Student: The target is a bacterial response regulatory domain-containing protein: MEKIRLLLVDDEEDFRTTLSSRLKKREFEVTQVESGYQALEVIKEQAIDVAIVDVKMPRMDGLETLRQMKQLNPLIEVIMLTGHASVESGIEGMRLGAFDYLMKPCDINDLVLKIGDAYQRKLVQEGSIQ

The starting antibody Fv, numbered sequentially along each chain, is: VH: QVQLLESGAELARPGASVKLSCKASGYTFTDYAMQWVRQRPGQGLEWIGAIWPGIDIVRYSQKFKGKATLTADTSSSTASMQLSSLASEDSAVYYCARGKFSYDYWGQGTSVTVSS VL: DIQMTQSPSSLSASLGGKVTITCKANQDIHELLAWYQHKPGKGPRLLIYYAEQLASGISSRFSGSGSGRDYSFSISNLEPEDAATYYCLQRLGITDTFGGGTKLEIK

Folding the sequences together gives this model.
Amino acid sequence: MEKIRLLLVDDEEDFRTTLSSRLKKREFEVTQVESGYQALEVIKEQAIDVAIVDVKMPRMDGLETLRQMKQLNPLIEVIMLTGHASVESGIEGMRLGAFDYLMKPCDINDLVLKIGDAYQRKLVQEGSIQ
Amino acid sequence: QVQLLESGAELARPGASVKLSCKASGYTFTDYAMQWVRQRPGQGLEWIGAIWPGIDIVRYSQKFKGKATLTADTSSSTASMQLSSLASEDSAVYYCARGKFSYDYWGQGTSVTVSS
Amino acid sequence: DIQMTQSPSSLSASLGGKVTITCKANQDIHELLAWYQHKPGKGPRLLIYYAEQLASGISSRFSGSGSGRDYSFSISNLEPEDAATYYCLQRLGITDTFGGGTKLEIK
Repeated sequence: MEKIRLLLVDDEEDFRTTLSSRLKKREFEVTQVESGYQALEVIKEQAIDVAIVDVKMPRMDGLETLRQMKQLNPLIEVIMLTGHASVESGIEGMRLGAFDYLMKPCDINDLVLKIGDAYQRKLVQEGSIQ
Repeated sequence: QVQLLESGAELARPGASVKLSCKASGYTFTDYAMQWVRQRPGQGLEWIGAIWPGIDIVRYSQKFKGKATLTADTSSSTASMQLSSLASEDSAVYYCARGKFSYDYWGQGTSVTVSS
Repeated sequence: DIQMTQSPSSLSASLGGKVTITCKANQDIHELLAWYQHKPGKGPRLLIYYAEQLASGISSRFSGSGSGRDYSFSISNLEPEDAATYYCLQRLGITDTFGGGTKLEIK
């Protein structure tokens, strides 16, 4: 069974590394980067099924990261992680084509379910399943 | 171990086309983009473009749009580049390379010589 | 496409010495810059990515730094095997661009 390939984009190292470790224990393949710029480099060259993108990041925020990811790979599915002050950013993320968003701190079980749903939508859009 | 095996040297006349190939092994071909780079005699490296096999997302340097056409055959794990309307300035060594946090594995290069 | 200006185009240095090569972009490239070593008859070899990260298996004699538009690459304690041409590569946006290269000769 092929592992779902995740890209985790978050500038906060402690949160990013902890979440990555927990997702790897759930049998996901996780690539982690600390910025939107590094995320776009990964998207240009590596297969990613679902990206998990923090909204608040310095220099290139998660919304701009999402926008450019969709330009580079329209089939990528993106889940936004947003802080409690950022509901409007969640709405804008959905307008830009994000699959969904979650409030930080997020329940890992909720995130895993959303990843699964996002992956299924990706497969349908690729024509891999009905 | 990752290996990129490029096709053999090519001789061509001006105005012809050639197709170069790069066969990948040691990794899942569709998981990474394949880059193409050239080096003309006495000159530096030039990025031509990249293809993401399986999805067929292709990017080109502006200089090489219309000159190079990138394709990939996932069943044979082979990336290909067609160079059209060859001129003497297209004489060069052409490399394929795999991307992972930059270009981590490279082929040995294919020499293309265009003579009139 | 983003333009990269690499300096110098060539240099000579003595064994055990240190050299520094620079690349300047025509816009901010946000540390998405790599450094390569290229020897005749071989494919290029990745030394540094993200401006300062050492690639796997690469000696710490190689180092990189910089931000924005201005980047530097250094080799310390030069060895005969360091004779090569060195290139920077920017990776911002949808296109990649190499610098013009620096040919290093070891006396």

Tutor: Every structure here is modelled, and each effect is a computed estimate, not a measurement.

Student: What happens in the first trial, with serine in place of VH Asp31 and tyrosine in place of VL Thr95?

Tutor: Predicted binding is essentially unchanged, so the starting design remains the parent. VH Ser31 loses the salt bridge to target Arg5 but keeps the backbone hydrogen bond with target Ala47. VL Tyr95 finds no steady partner. The salt bridge seems dispensable here.

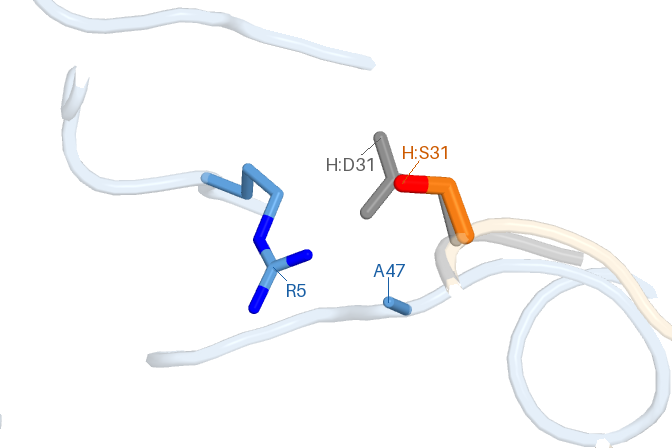
Serine in place of VH Asp31 near target Arg5 and Ala47, with the old side chain gray, the new one orange and the target blue. Throughout, dashed lines are the polar contacts of just the one model drawn; some don't hold up in repeat predictions, and the text doesn't count them.

Student: And leucine in place of VH Phe101, with serine in place of VL Gly93?

Tutor: Predicted binding is improved, and this becomes the parent. VH Leu101 gives up the ring's packing against target Thr31 but still hydrogen-bonds through its backbone to target Glu45. VL Ser93 likewise keeps its backbone bond to target Lys44. These contacts don't explain the gain.

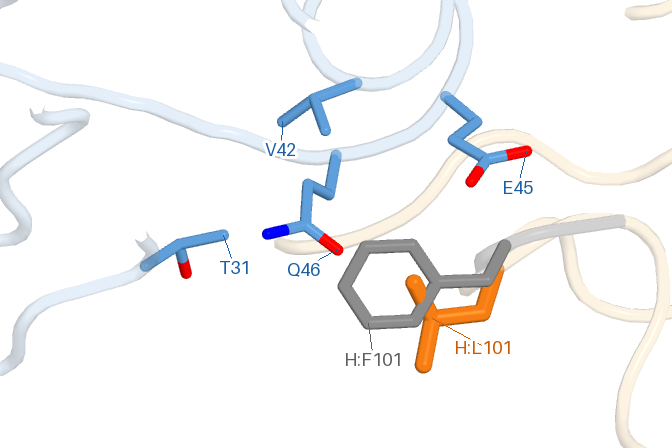
Leucine in place of VH Phe101, with target Thr31, Val42, Glu45 and Gln46.

Student: What about tyrosine in place of VL His30 and aspartate in place of VL Ile94?

Tutor: The pair improves predicted binding and is carried forward. In CDR-L1, VL Tyr30 stacks up against target Tyr37 without histidine's hydrogen bond, while VL Asp94 has no steady contact. VL Tyr50 also gains a hydrogen bond to target Glu41. The larger ring may suit Tyr37, though neither mutation is isolated.

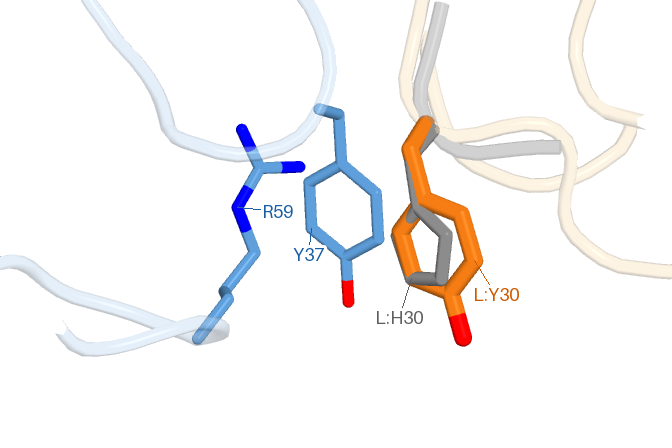
Tyrosine in place of VL His30, with target Tyr37 and Arg59.

Student: Suppose asparagine replaces VH Asp31, while in VL proline replaces Glu31, aspartate Tyr50, and valine Ser93?

Tutor: Predicted binding is greatly reduced, with no reliable placement on the target. In the parent, the two acids pair with target Arg5 and Arg59, and VL Tyr50 meets target Gln38 and Glu41. Both ion pairs lose their acid, and VL Asp50 might repel Glu41.

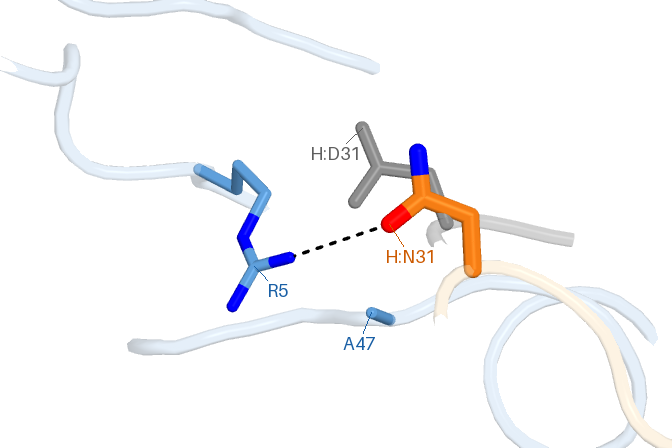
Asparagine in place of VH Asp31, with target Arg5 and Ala47.

Student: Next, VH takes phenylalanine in place of Tyr32 and aspartate in place of Ser102, and VL takes arginine in place of Tyr30 and phenylalanine in place of Leu92?

Tutor: Predicted binding drops sharply, and the docking is uncertain. The parent's VH Tyr32 rests on target Gln46, and its VL Tyr30 on target Tyr37. VL Arg30 removes the latter ring, while VH Asp102 could crowd negative charge near target Glu41 and Glu45.

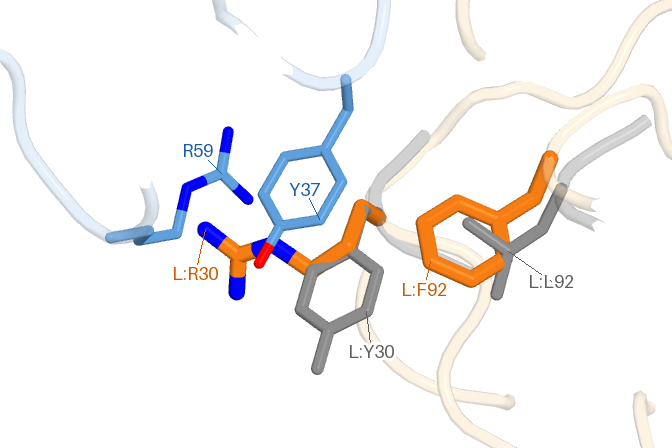
VL Arg30 and Phe92 in place of tyrosine and leucine, overlaid on the parent's pose with target Tyr37 and Arg59.

Student: How about lysine in place of VH Arg59, asparagine in place of VH Ser102, phenylalanine in place of VL Tyr30 and glycine in place of VL Tyr50?

Tutor: Again predicted binding is much reduced, without a trustworthy structure. VL Gly50 has no side chain to cover target Gln38 or bond to Glu41. That makes it a likelier cause than the milder substitutions, though they cannot be separated.

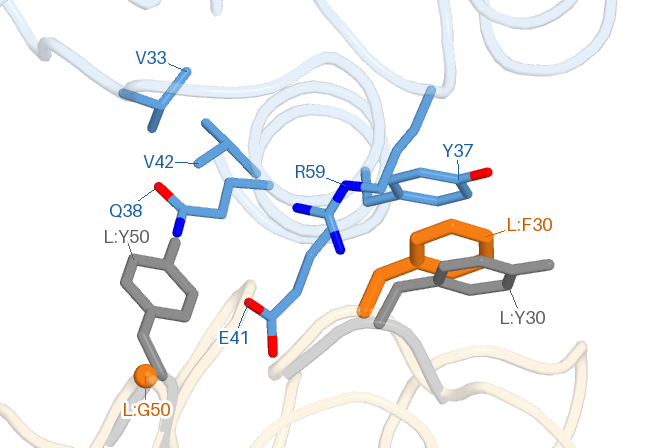
VL Phe30 and Gly50 in place of tyrosines, overlaid on the parent's pose with target Tyr37, Gln38 and Glu41.

Student: And asparagine in place of VH Asp31, with methionine in place of VL Ser93?

Tutor: Predicted binding is reduced, so the parent stays. VH Asn31 turns the salt bridge with target Arg5 into a hydrogen bond. VL Met93 keeps its backbone bond to target Lys44, but VL Tyr50 loses its bond to target Glu41. Since serine was tolerated at VH 31, the lost charge may not be the cause.

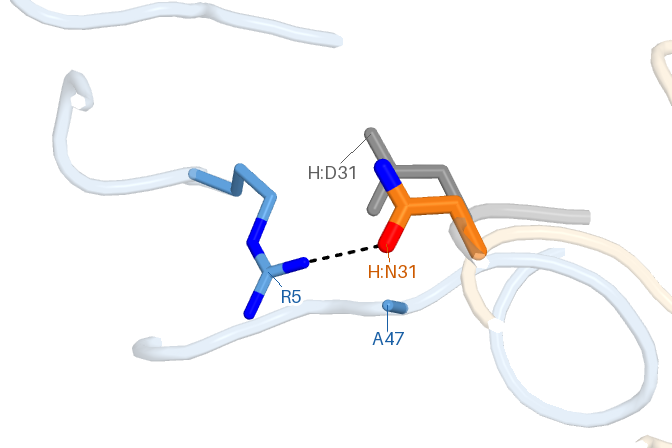
Asparagine in place of VH Asp31, beside target Arg5 and Ala47.

Student: What follows from isoleucine in place of VH Thr30, methionine in place of VH Leu101 and aspartate in place of VL Leu32?

Tutor: A large reduction in predicted binding, with no dependable arrangement of the complex. VL Leu32 had nestled against target Tyr37, Gln38 and Glu41. Aspartate probably suits that spot poorly, being costly to bury and repelled by the glutamate.

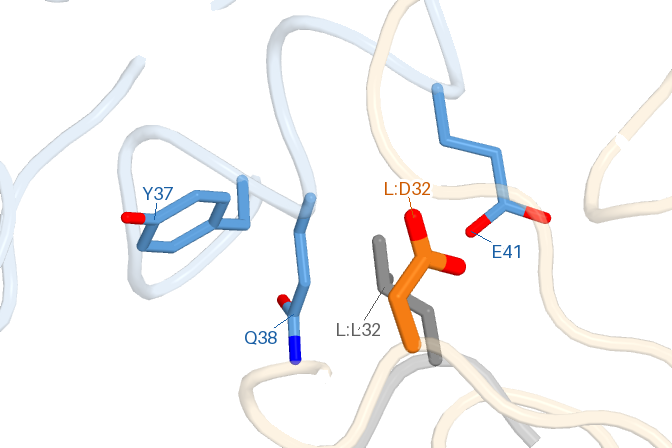
Aspartate in place of VL Leu32, with target Tyr37, Gln38 and Glu41.

Student: Then alanine in place of VH Gly99, valine in place of VH Lys100 and tryptophan in place of VL Tyr50?

Tutor: Predicted binding is about the same, and the parent is kept. Both VH positions stay at the fringe. VL Trp50 preserves the Gln38 packing and Glu41 hydrogen bond, and also reaches target Val33. Another hydrogen-bonding aromatic can apparently do tyrosine's job.

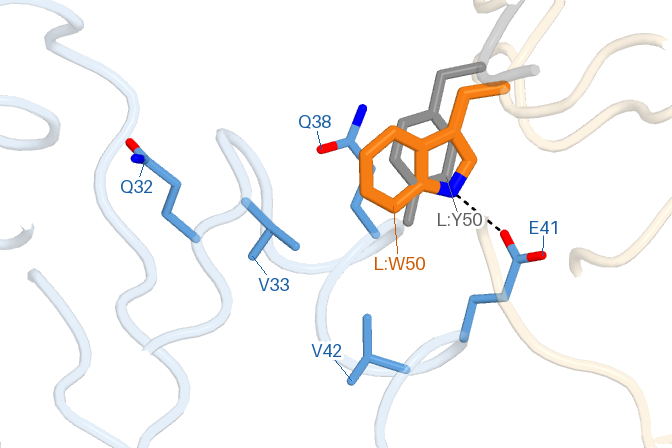
Tryptophan in place of VL Tyr50, with target Val33, Gln38 and Glu41.

Student: What of arginine in place of VL Tyr30 and tyrosine in place of VL Leu32?

Tutor: Predicted binding falls steeply, and the model cannot settle on a pose. Both original residues lean on target Tyr37. Arginine might be repelled by nearby target Arg59, and tyrosine might be too bulky for leucine's space.

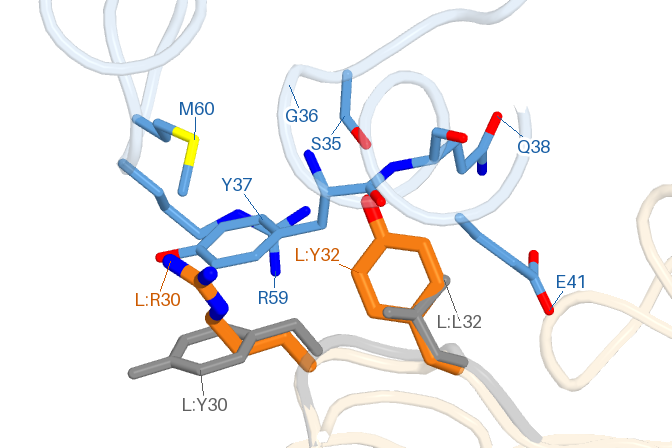
VL Arg30 and Tyr32 in place of tyrosine and leucine, overlaid on the parent's pose with target Tyr37, Gln38, Glu41 and Arg59.

Student: And glycine in place of VH Ser102, tyrosine in place of VL Leu92 and phenylalanine in place of VL Asp96?

Tutor: Predicted binding is improved, giving a new parent. VH Gly102 has no steady contact. In CDR-L3, VL Tyr92 packs against target Tyr37, which leucine only grazed, and bonds through its backbone to target Lys44. VL Phe96 trades a salt bridge with Lys44 for packing on target Glu45, which also gains bonds from VH Gln35 and VH Arg59. Removing an acid may help that glutamate settle in.

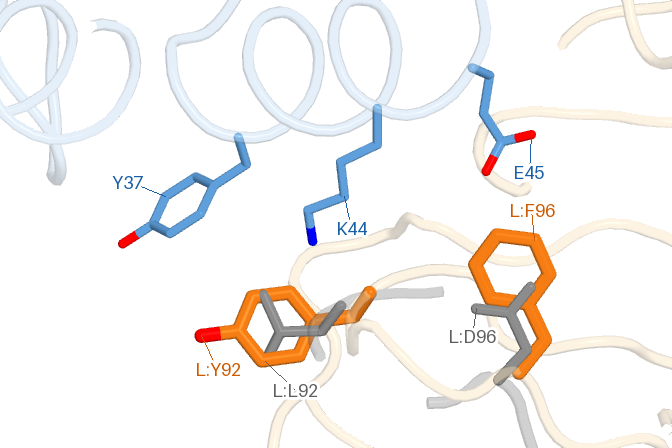
VL Tyr92 and Phe96 in place of leucine and aspartate, with target Tyr37, Lys44 and Glu45.

Student: What about phenylalanine in place of VH Ala33, asparagine in place of VL Tyr50 and threonine in place of VL Tyr92?

Tutor: Predicted binding is strongly reduced. VL Asn50 still touches target Gln38 but loses the Glu41 bond, and VL Thr92 no longer packs on target Tyr37. VH Phe33 keeps alanine's contacts with target Glu45, yet that residue loses VH Gln35 and VH Arg59, perhaps through crowding.

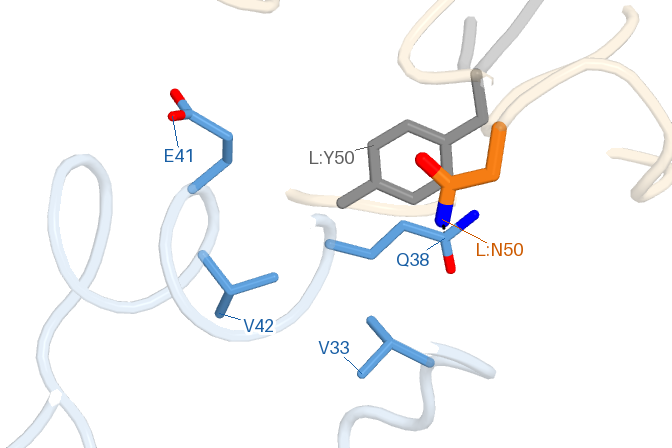
Asparagine in place of VL Tyr50, with target Val33, Gln38, Glu41 and Val42.

Student: Now isoleucine in place of VH Asp31, arginines in place of VL Leu32 and Tyr50, and phenylalanine in place of VL Ser93?

Tutor: The reduction in predicted binding is severe, leaving no credible pose. Arginines might seem to complement target Glu41, but they replace residues that fit against the helix around Gln38. That fit may matter more than charge, though the other mutations could contribute.

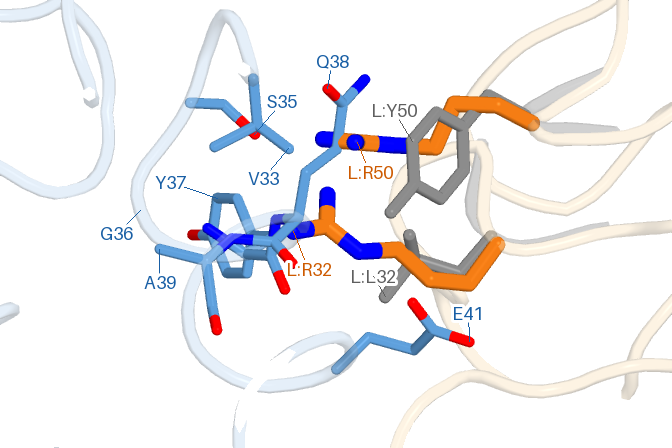
VL Arg32 and Arg50 in place of leucine and tyrosine, overlaid on the parent's pose with target Tyr37, Gln38 and Glu41.

Student: And glutamate in place of VH Lys100, while in VL isoleucine replaces Leu32, lysine Gln53, and leucine Phe96?

Tutor: Predicted binding is improved, and all four are carried forward. VL Lys53 forms a salt bridge with target Glu34, where glutamine had no steady partner. VL Ile32 retains leucine's packing, VL Leu96 lets go of target Glu45, and VH Glu100 stays peripheral. The new ion pair is a plausible but unproven explanation.

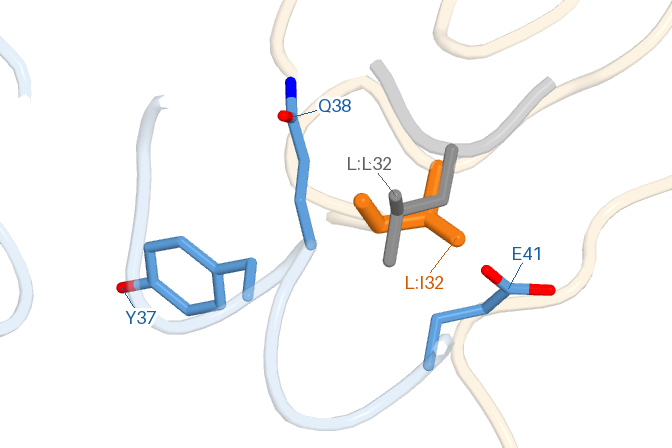
Isoleucine in place of VL Leu32, with target Tyr37, Gln38 and Glu41.

Student: What happens with arginine in place of VL Tyr30 and leucine in place of VL Ser93?

Tutor: Predicted binding is heavily reduced, and the placement becomes unreliable. VL Ser93 only brushed target Lys44, whereas VL Tyr30 lay against target Tyr37. Every variant with VL Arg30 fares badly, which casts suspicion on it, although it never appears alone.

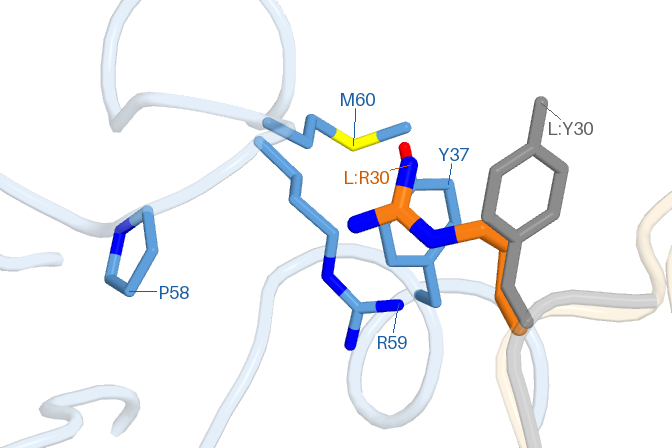
Arginine in place of VL Tyr30, overlaid on the parent's pose with target Tyr37 and Arg59.

Student: Which design is best overall?

Tutor: The one that introduces VL Lys53. Its interface is confidently modelled, and its predicted binding is greatly improved over the start: VH: QVQLLESGAELARPGASVKLSCKASGYTFTDYAMQWVRQRPGQGLEWIGAIWPGIDIVRYSQKFKGKATLTADTSSSTASMQLSSLASEDSAVYYCARGELGYDYWGQGTSVTVSS VL: DIQMTQSPSSLSASLGGKVTITCKANQDIYEILAWYQHKPGKGPRLLIYYAEKLASGISSRFSGSGSGRDYSFSISNLEPEDAATYYCLQRYSDTLTFGGGTKLEIK

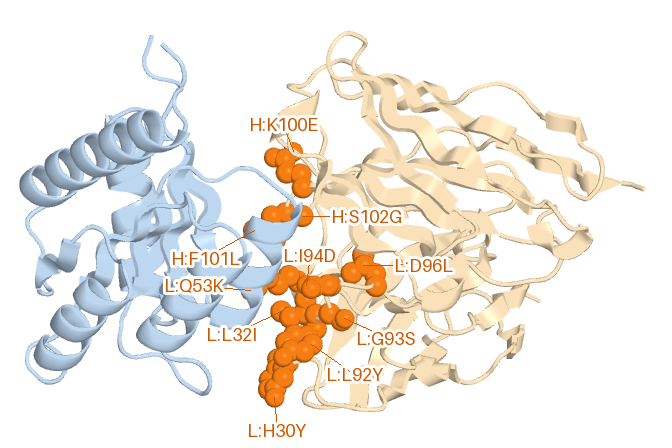
The final complex, with the target pale blue, the binder pale orange and side chains that differ from the start as orange spheres.

Student: So what does this target want from a binder?

Tutor: The predictions favor close packing against its helix from Tyr37 to Glu45. That means tyrosines at VL 30 and 92 against Tyr37, leucine or isoleucine at VL 32, and tyrosine or tryptophan at VL 50 for Gln38 and Glu41. VH Trp52 covers the helix's end, while the backbones of VH 31, 33 and 101 bond to target residues 45 to 47.

Complementary polar groups surround this core. VL Arg91 pairs with target Glu41 and Glu45, and VH Gln35 and Arg59 also hold Glu45. VL Lys53, Asp94 and Glu31 meet target Glu34, Lys44 and Arg59, respectively.

The predictions disfavor arginine at VL 30, charged or aromatic residues at VL 32, and small or charged ones at VL 50. Because the mutations always come in groups, each preference remains an inference.